# A nanobody against ribosomal protein L7ae

A tyrosine on a surface loop is the only aromatic residue in this site on 50S ribosomal protein L7ae, from a Nitrosopumilales archaeon. The site also takes in a short strand, glycine-containing loops and polar helical stretches. Every structure and outcome here is a computer prediction, and none has been measured.

Target: MAKILEKAVKDGMKEGKCIMGTKQAITSVKNSKLIVLSNSIPQDALEKIRGAAKNGKVSTIDFNGSSVELGKLCGVQYRVSTLSLSSMNESDLKSILKESKREVE

Starting nanobody: QVQLVESGGGLVQAGGSLRLSCAASGFTGPIVQMHWYRQAPGKEREWVAAIFVDEDVTHYADSVKGRFTISRDNAKNTVYLQMNSLKPEDTAVYYCNVWGYLSPDRLDSYWGQGTQVTVSS

The two are predicted to dock like this:
Amino acid sequence: MAKILEKAVKDGMKEGKCIMGTKQAITSVKNSKLIVLSNSIPQDALEKIRGAAKNGKVSTIDFNGSSVELGKLCGVQYRVSTLSLSSMNESDLKSILKESKREVE
Amino acid sequence: QVQLVESGGGLVQAGGSLRLSCAASGFTGPIVQMHWYRQAPGKEREWVAAIFVDEDVTHYADSVKGRFTISRDNAKNTVYLQMNSLKPEDTAVYYCNVWGYLSPDRLDSYWGQGTQVTVSS
């Protein structure tokens, strides 16, 4: 369900419900519905965000693309390593998480 | 109560300049990101420029690089968009979107009402 994730990110950007940046994703974890990670995120940043997400009981999803590609998806012309969605359709969230587990197999 | 008030729009001839302002009030903690978006008639809203406050970094859409400058006034919680060498394609309603803290662990964003920019050829 890469298409559902892409739609959720695009909709979040239009509505101002995406905050970009590892620091901001960590500090706003309480307000987050989903944290999206590029495949080019540095290891130390990845460990920090995954720890914060676990403590805040917020799901993370790996975006199948680099920070350049995630930035492009967001409609911006800068790299986005991490973004946090503060609002999203619960049905879409469940679908994204279910598909993500199936893809790991 | 957070409020964002955009101003500075208007009618200008191609090649002219305008300076947009977005004054933010009601944030109880730091503002961390400020963005300008625009929406032309019949088109979807598109991102124009961003300022990341803590990193002190600005970013621009390719269509406006070299012509537009985003800046802010720390003392007044105001973000600006200086628009030079304006083109008819820049005609749009311009919106500010500002992320800031409402408490030490609550970060939220707000939109302004928009200000019209019309560039005549």

Numbering runs sequentially along each chain and follows no antibody scheme. Replacements are always in the binder, and each step is compared with the incumbent, the best design so far.

At the start, binder W47, F52 and H59 gather around target Y78. Binder Q33, W99 and L107 lie against the target strand, which runs from C18 to M20, while S109 and W111 meet the target backbone at G16 and E15.

## The helix around target Q24

Q: What does V to K at position 32, in CDR1, do?

A: Predicted binding is essentially unchanged, and the incumbent stays. Valine rests against target Q24, whereas lysine finds no steady partner, so that contact seems dispensable here.

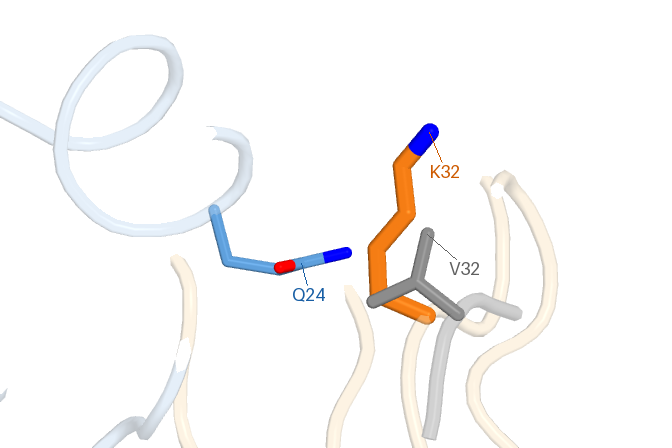
V to K at position 32 beside target Q24, with the old side chain gray, the new one orange and target residues blue. Dashes in these pictures mark polar contacts in a single prediction; the discussion ignores those that don't recur across predictions.

Q: What about V to Y at position 32, D to N at 54 and L to R at 107?

A: The modelled interaction gets weaker. Tyrosine only grazes the target, and neutral asparagine gives up the salt bridge to target K23. Arginine keeps contact with target I19 but loses S28 and N31. Binder Q33 also lets go of the strand, so there are several possible causes.

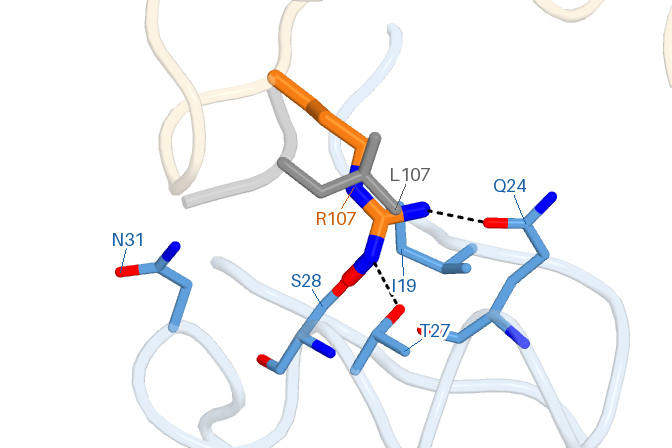
L to R at position 107, with target I19, Q24, T27, S28 and N31.

Q: Does E to S at position 55, in CDR2, matter?

A: Predicted binding stays about level, and serine is not kept. Neither side chain has a steady target contact. Binder Y101 loses its hydrogen bond to target T27 at no evident cost.

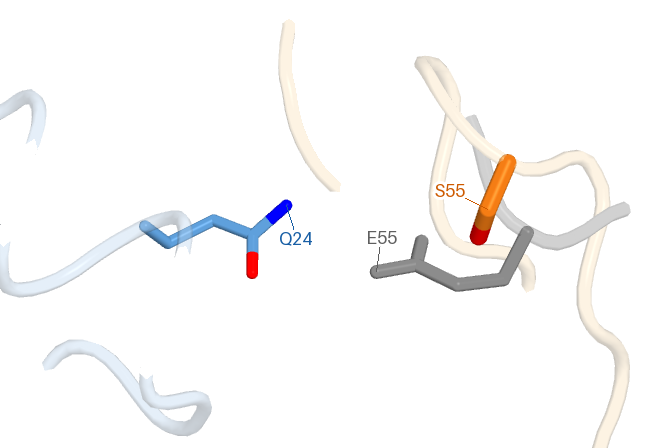
E to S at position 55, with target Q24.

Q: How do F to L at position 52, V to E at 57 and D to G at 105 fare?

A: Predicted binding is improved, and all three join the incumbent. Leucine takes over the contact with target Y78, which binder H35 and A50 now reach too, while E57 has no steady partner. In CDR3, glycine trades a salt bridge with target K30 for a backbone hydrogen bond to N31. Closer nesting of Y78 or a more flexible loop could be responsible.

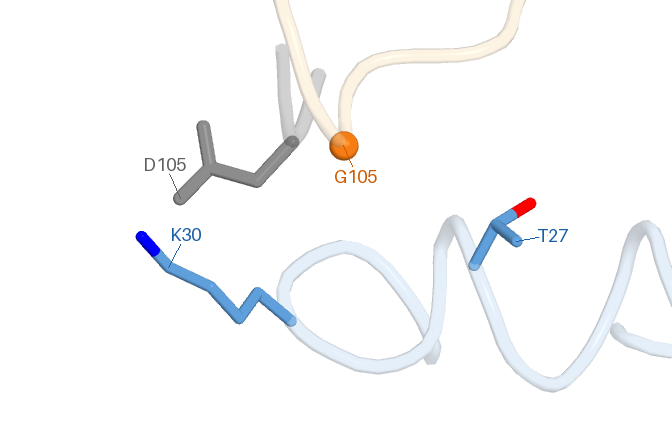
D to G at position 105, with target T27 and K30.

## The strand and the loops beside it

Q: What follows from Q to W at position 33 and W to Y at 99?

A: The design is predicted to bind worse. W33 lies against target I19, M20 and Q24 but loses glutamine's hydrogen bond to the M20 backbone. Y99 only brushes the strand that tryptophan covered, plausibly because its ring is smaller. Either loss could matter.

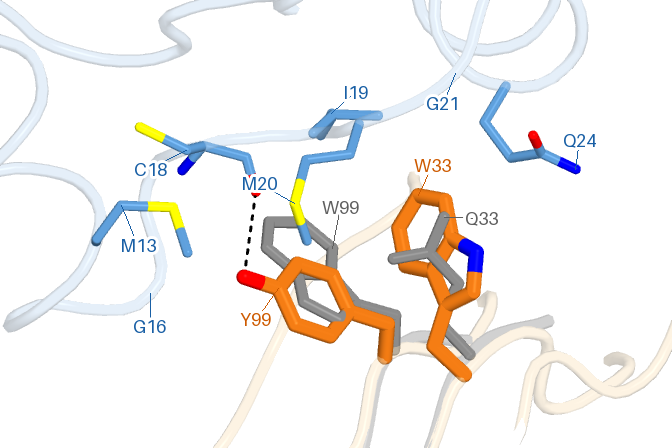
W to Y at position 99 and Q to W at 33, with target M13, G16, C18 to G21 and Q24.

Q: And H to R at position 59 with S to R at 109?

A: Predicted binding is sharply reduced, and no reliable pose emerges. Histidine lay against target Y78, and serine sat lightly at G16. A long cation may fit poorly at either place, but there are no new contacts to check this against.

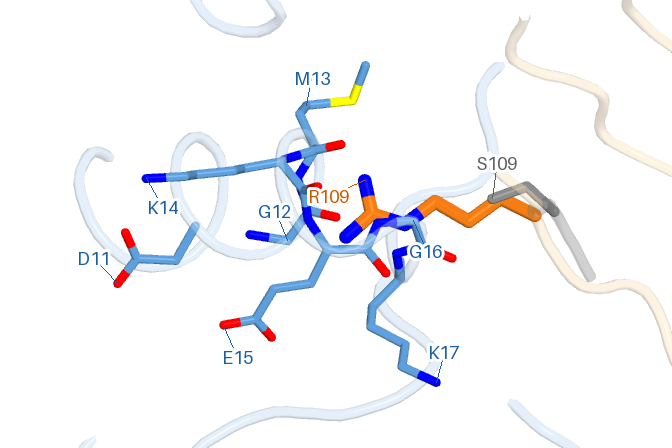
S to R at position 109, laid onto the earlier design's pose, with target D11 to K17.

Q: What happens with Q to W at position 33, L to M at 52 and L to K at 107?

A: The modelled interaction gets much weaker. M52 still meets target Y78, but W33 again forfeits the bond to the M20 backbone. K107 hydrogen-bonds to target Q24 and S28 and gives up I19. The new polar contacts, including a salt bridge from binder D108 to target K17, apparently cannot make up for the losses.

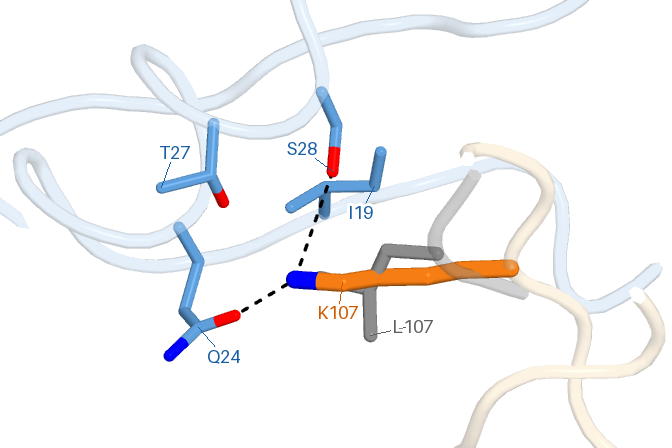
L to K at position 107, with target I19, Q24, T27 and S28.

Q: How does the binder take A to M at position 50, L to G at 52 and E to V at 55?

A: Predicted binding is reduced. M50 touches target Y78 as alanine did, but G52 has no side chain to offer the ring, and V55 loses a faint contact with Q24. Hydrogen bonds from binder Q33 and D54 vanish too, suggesting that the neighbouring loops shift.

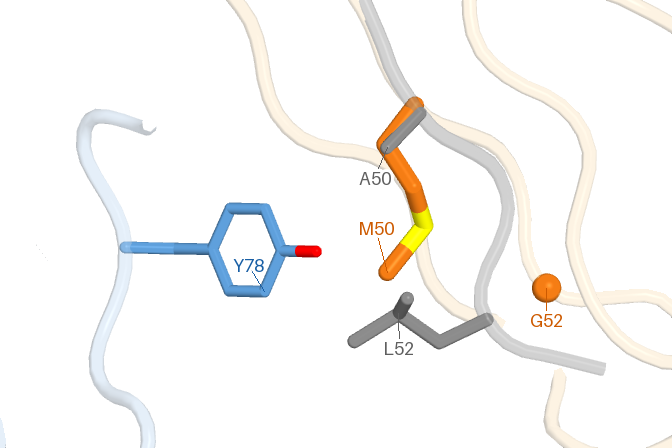
A to M at position 50 and L to G at 52, with target Y78.

## CDR3 between target N31 and G16

Q: What comes of Y to E at position 101 and R to W at 106?

A: This variant is predicted to bind better and becomes the incumbent. Glutamate gives up tyrosine's hydrogen bond to target T27, while tryptophan settles against N31, which arginine only skimmed. Binder L107 gains a backbone bond to N31 as well. The broad ring is a plausible contributor, though the pair is tested together.

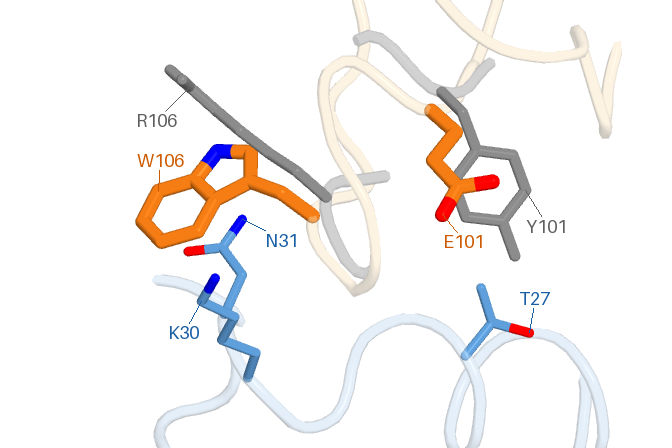
R to W at position 106 and Y to E at 101, with target T27, K30 and N31.

Q: What is the effect of L to M at position 107 and S to Y at 109?

A: Predicted binding falls steeply. Methionine keeps much of leucine's contact with the helix. Tyrosine leans on target K17 and loses serine's hydrogen bond to the G16 backbone, and binder W99 also leaves G16. Bulk at 109 may displace the loop, although methionine could share the blame.

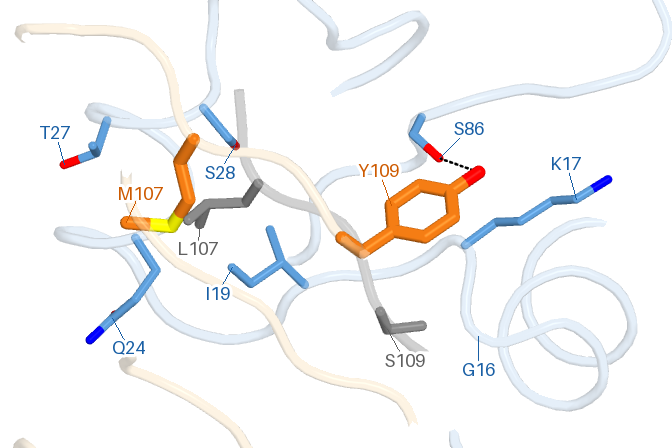
L to M at position 107 and S to Y at 109, with target G16, K17, I19, Q24, T27, S28 and S86.

Q: What does W to S at position 106 do alone?

A: The modelled interaction gets weaker. Serine hardly reaches target T27 and N31, and binder W99 loses contact with G16. This single replacement supports the idea that a large ring against N31 is useful.

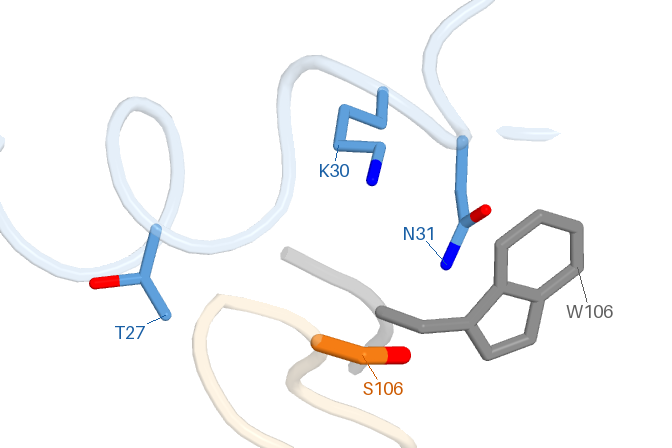
W to S at position 106, with target T27, K30 and N31.

Q: What about L to I at position 52 with S to K at 109?

A: The design is predicted to bind far worse, with no trustworthy pose. Leucine lay against target Y78, and serine bonded to the G16 backbone. Isoleucine's branching may matter, but every larger residue tried at 109 has accompanied a steep drop, which suggests little room there.

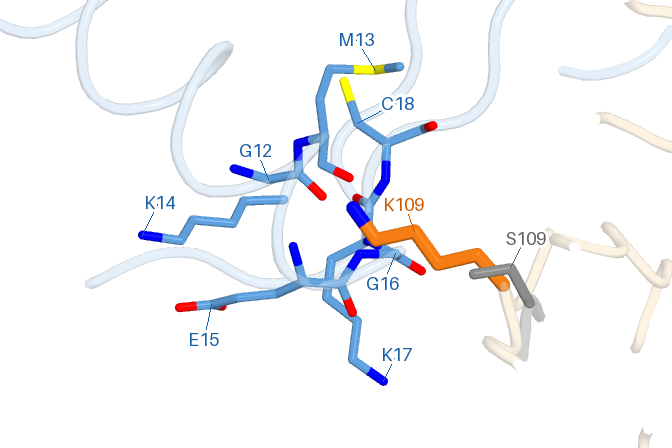
S to K at position 109, laid onto the earlier design's pose, with target G12 to C18.

## Around target M20 and Q24

Q: How does V to K at position 32 fare in the present incumbent?

A: Predicted binding is reduced this time. Both side chains merely graze target Q24, so the local contacts explain little. Elsewhere, binder E55 loses a hydrogen bond to Q24 and W99 slips off G16.

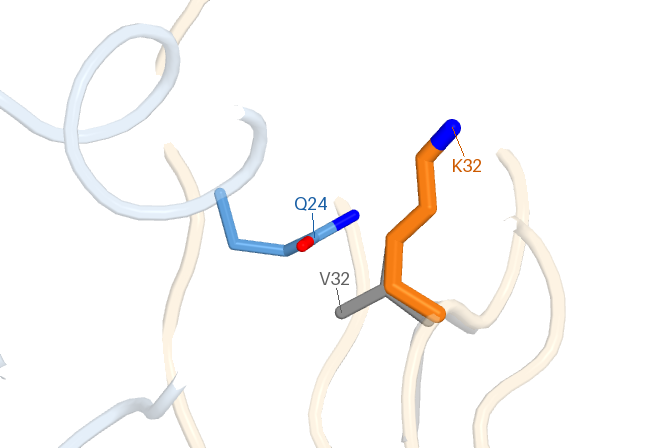
V to K at position 32, with target Q24.

Q: And V to K at position 32 together with E to Y at 101?

A: The modelled interaction gets stronger, and both replacements are kept. K32 still only brushes target Q24, and Y101 has no steady contact where glutamate grazed T27. However, binder Q33 and L52 now press on target M20, and D54 on Q24. Compared with the previous step, restoring tyrosine makes the difference, presumably by an indirect route.

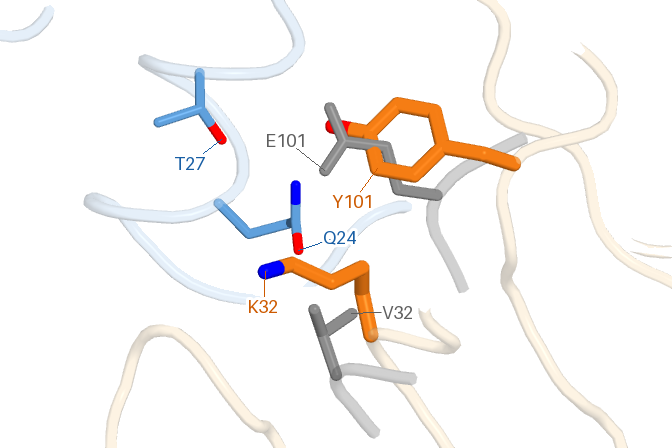
V to K at position 32 and E to Y at 101, with target Q24 and T27.

Q: What happens with H to Y at position 35, in CDR1?

A: Predicted binding is greatly reduced. Histidine hydrogen-bonds to target Y78, whereas tyrosine loses that bond and lies against M20. Binder Q33 and L52 lose their packing on M20, so the larger ring probably crowds them out.

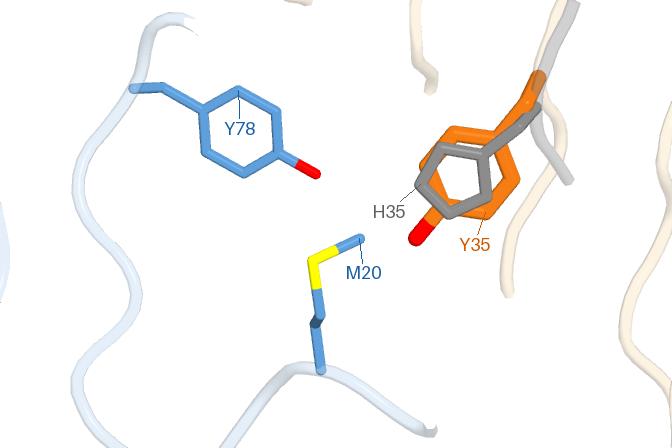
H to Y at position 35, with target M20 and Y78.

Q: What does L to F at position 107 bring?

A: Predicted binding is improved, and phenylalanine enters the incumbent. Leucine touched target Q24 and made a backbone bond to N31. The ring spans I19, Q24, S28 and N31, while binder G105 now supplies a backbone bond to N31. A flat, nonpolar side chain seems to fill the space between strand and helix well.

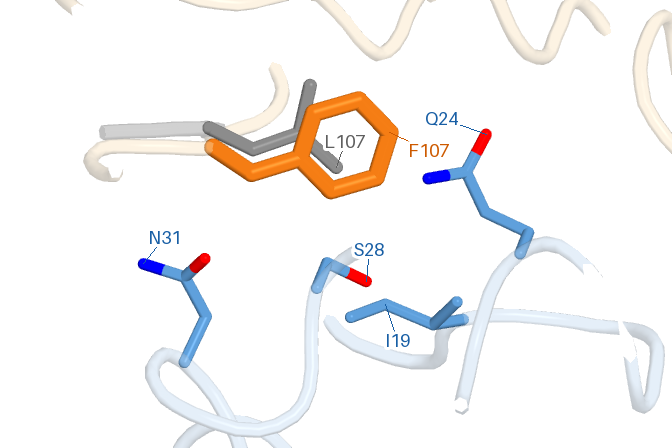
L to F at position 107, with target I19, Q24, S28 and N31.

Q: How do K to F at position 32 and F to M at 107 fare?

A: The modelled interaction gets much weaker. F32 rests on target Q24, which lysine only skimmed. M107 keeps I19, Q24 and S28 but trades N31 for T27, and binder Q33 loses its bond to the C18 backbone and its packing on M20. Either the added ring or the lost one could be responsible.

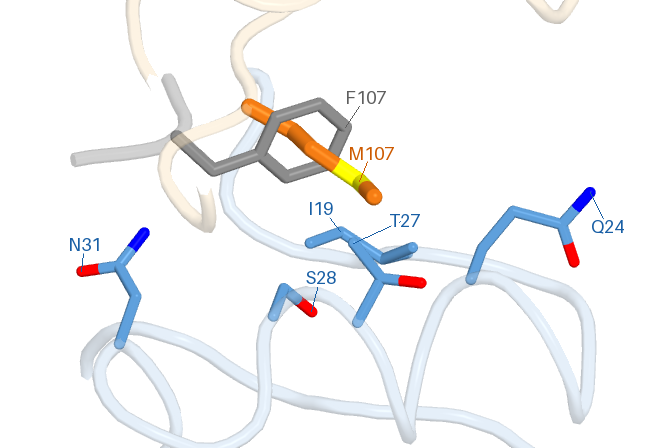
F to M at position 107, with target I19, Q24, T27, S28 and N31.

## The whole interface

The best design is the one from step 16, which carries K32, L52, E57, G105, W106 and F107. It is predicted to bind far better than the starting nanobody, and its modelled interface is confident.

Final nanobody: QVQLVESGGGLVQAGGSLRLSCAASGFTGPIKQMHWYRQAPGKEREWVAAILVDEDETHYADSVKGRFTISRDNAKNTVYLQMNSLKPEDTAVYYCNVWGYLSPGWFDSYWGQGTQVTVSS

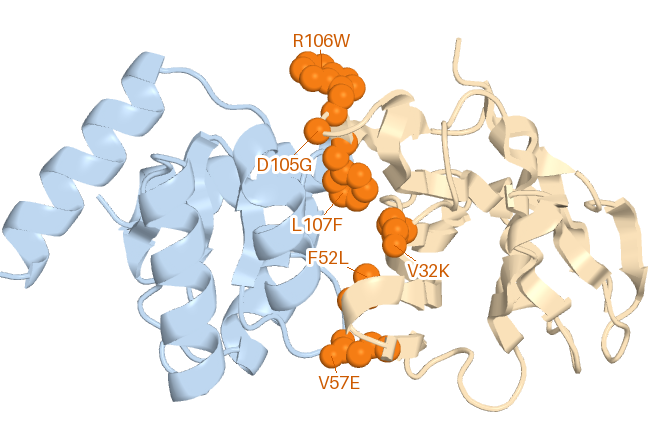
The final complex, with the target pale blue, the binder pale orange and side chains that differ from the start as orange spheres.

The predictions favor enclosing target Y78 with binder W47, L52 and H59, with a compact hydrogen-bonding histidine at 35. Along the target strand they favor Q33, whose amide can bond to exposed backbone, and the broad ring of W99. At the helix they favor F107 reaching across to target I19, and tryptophan over serine at 106. Binder D54 and E55 meet the region of target K23 and Q24, while a small, polar S109 and W111 bond to the target backbone at G16 and E15.

The clearest things to avoid are tyrosine at 35 and serine at 106, each tested alone. Bulky residues at 109, tryptophan at 33, glycine at 52, and positive charge or methionine at 107 also appear only in designs predicted to bind worse, though always alongside other replacements.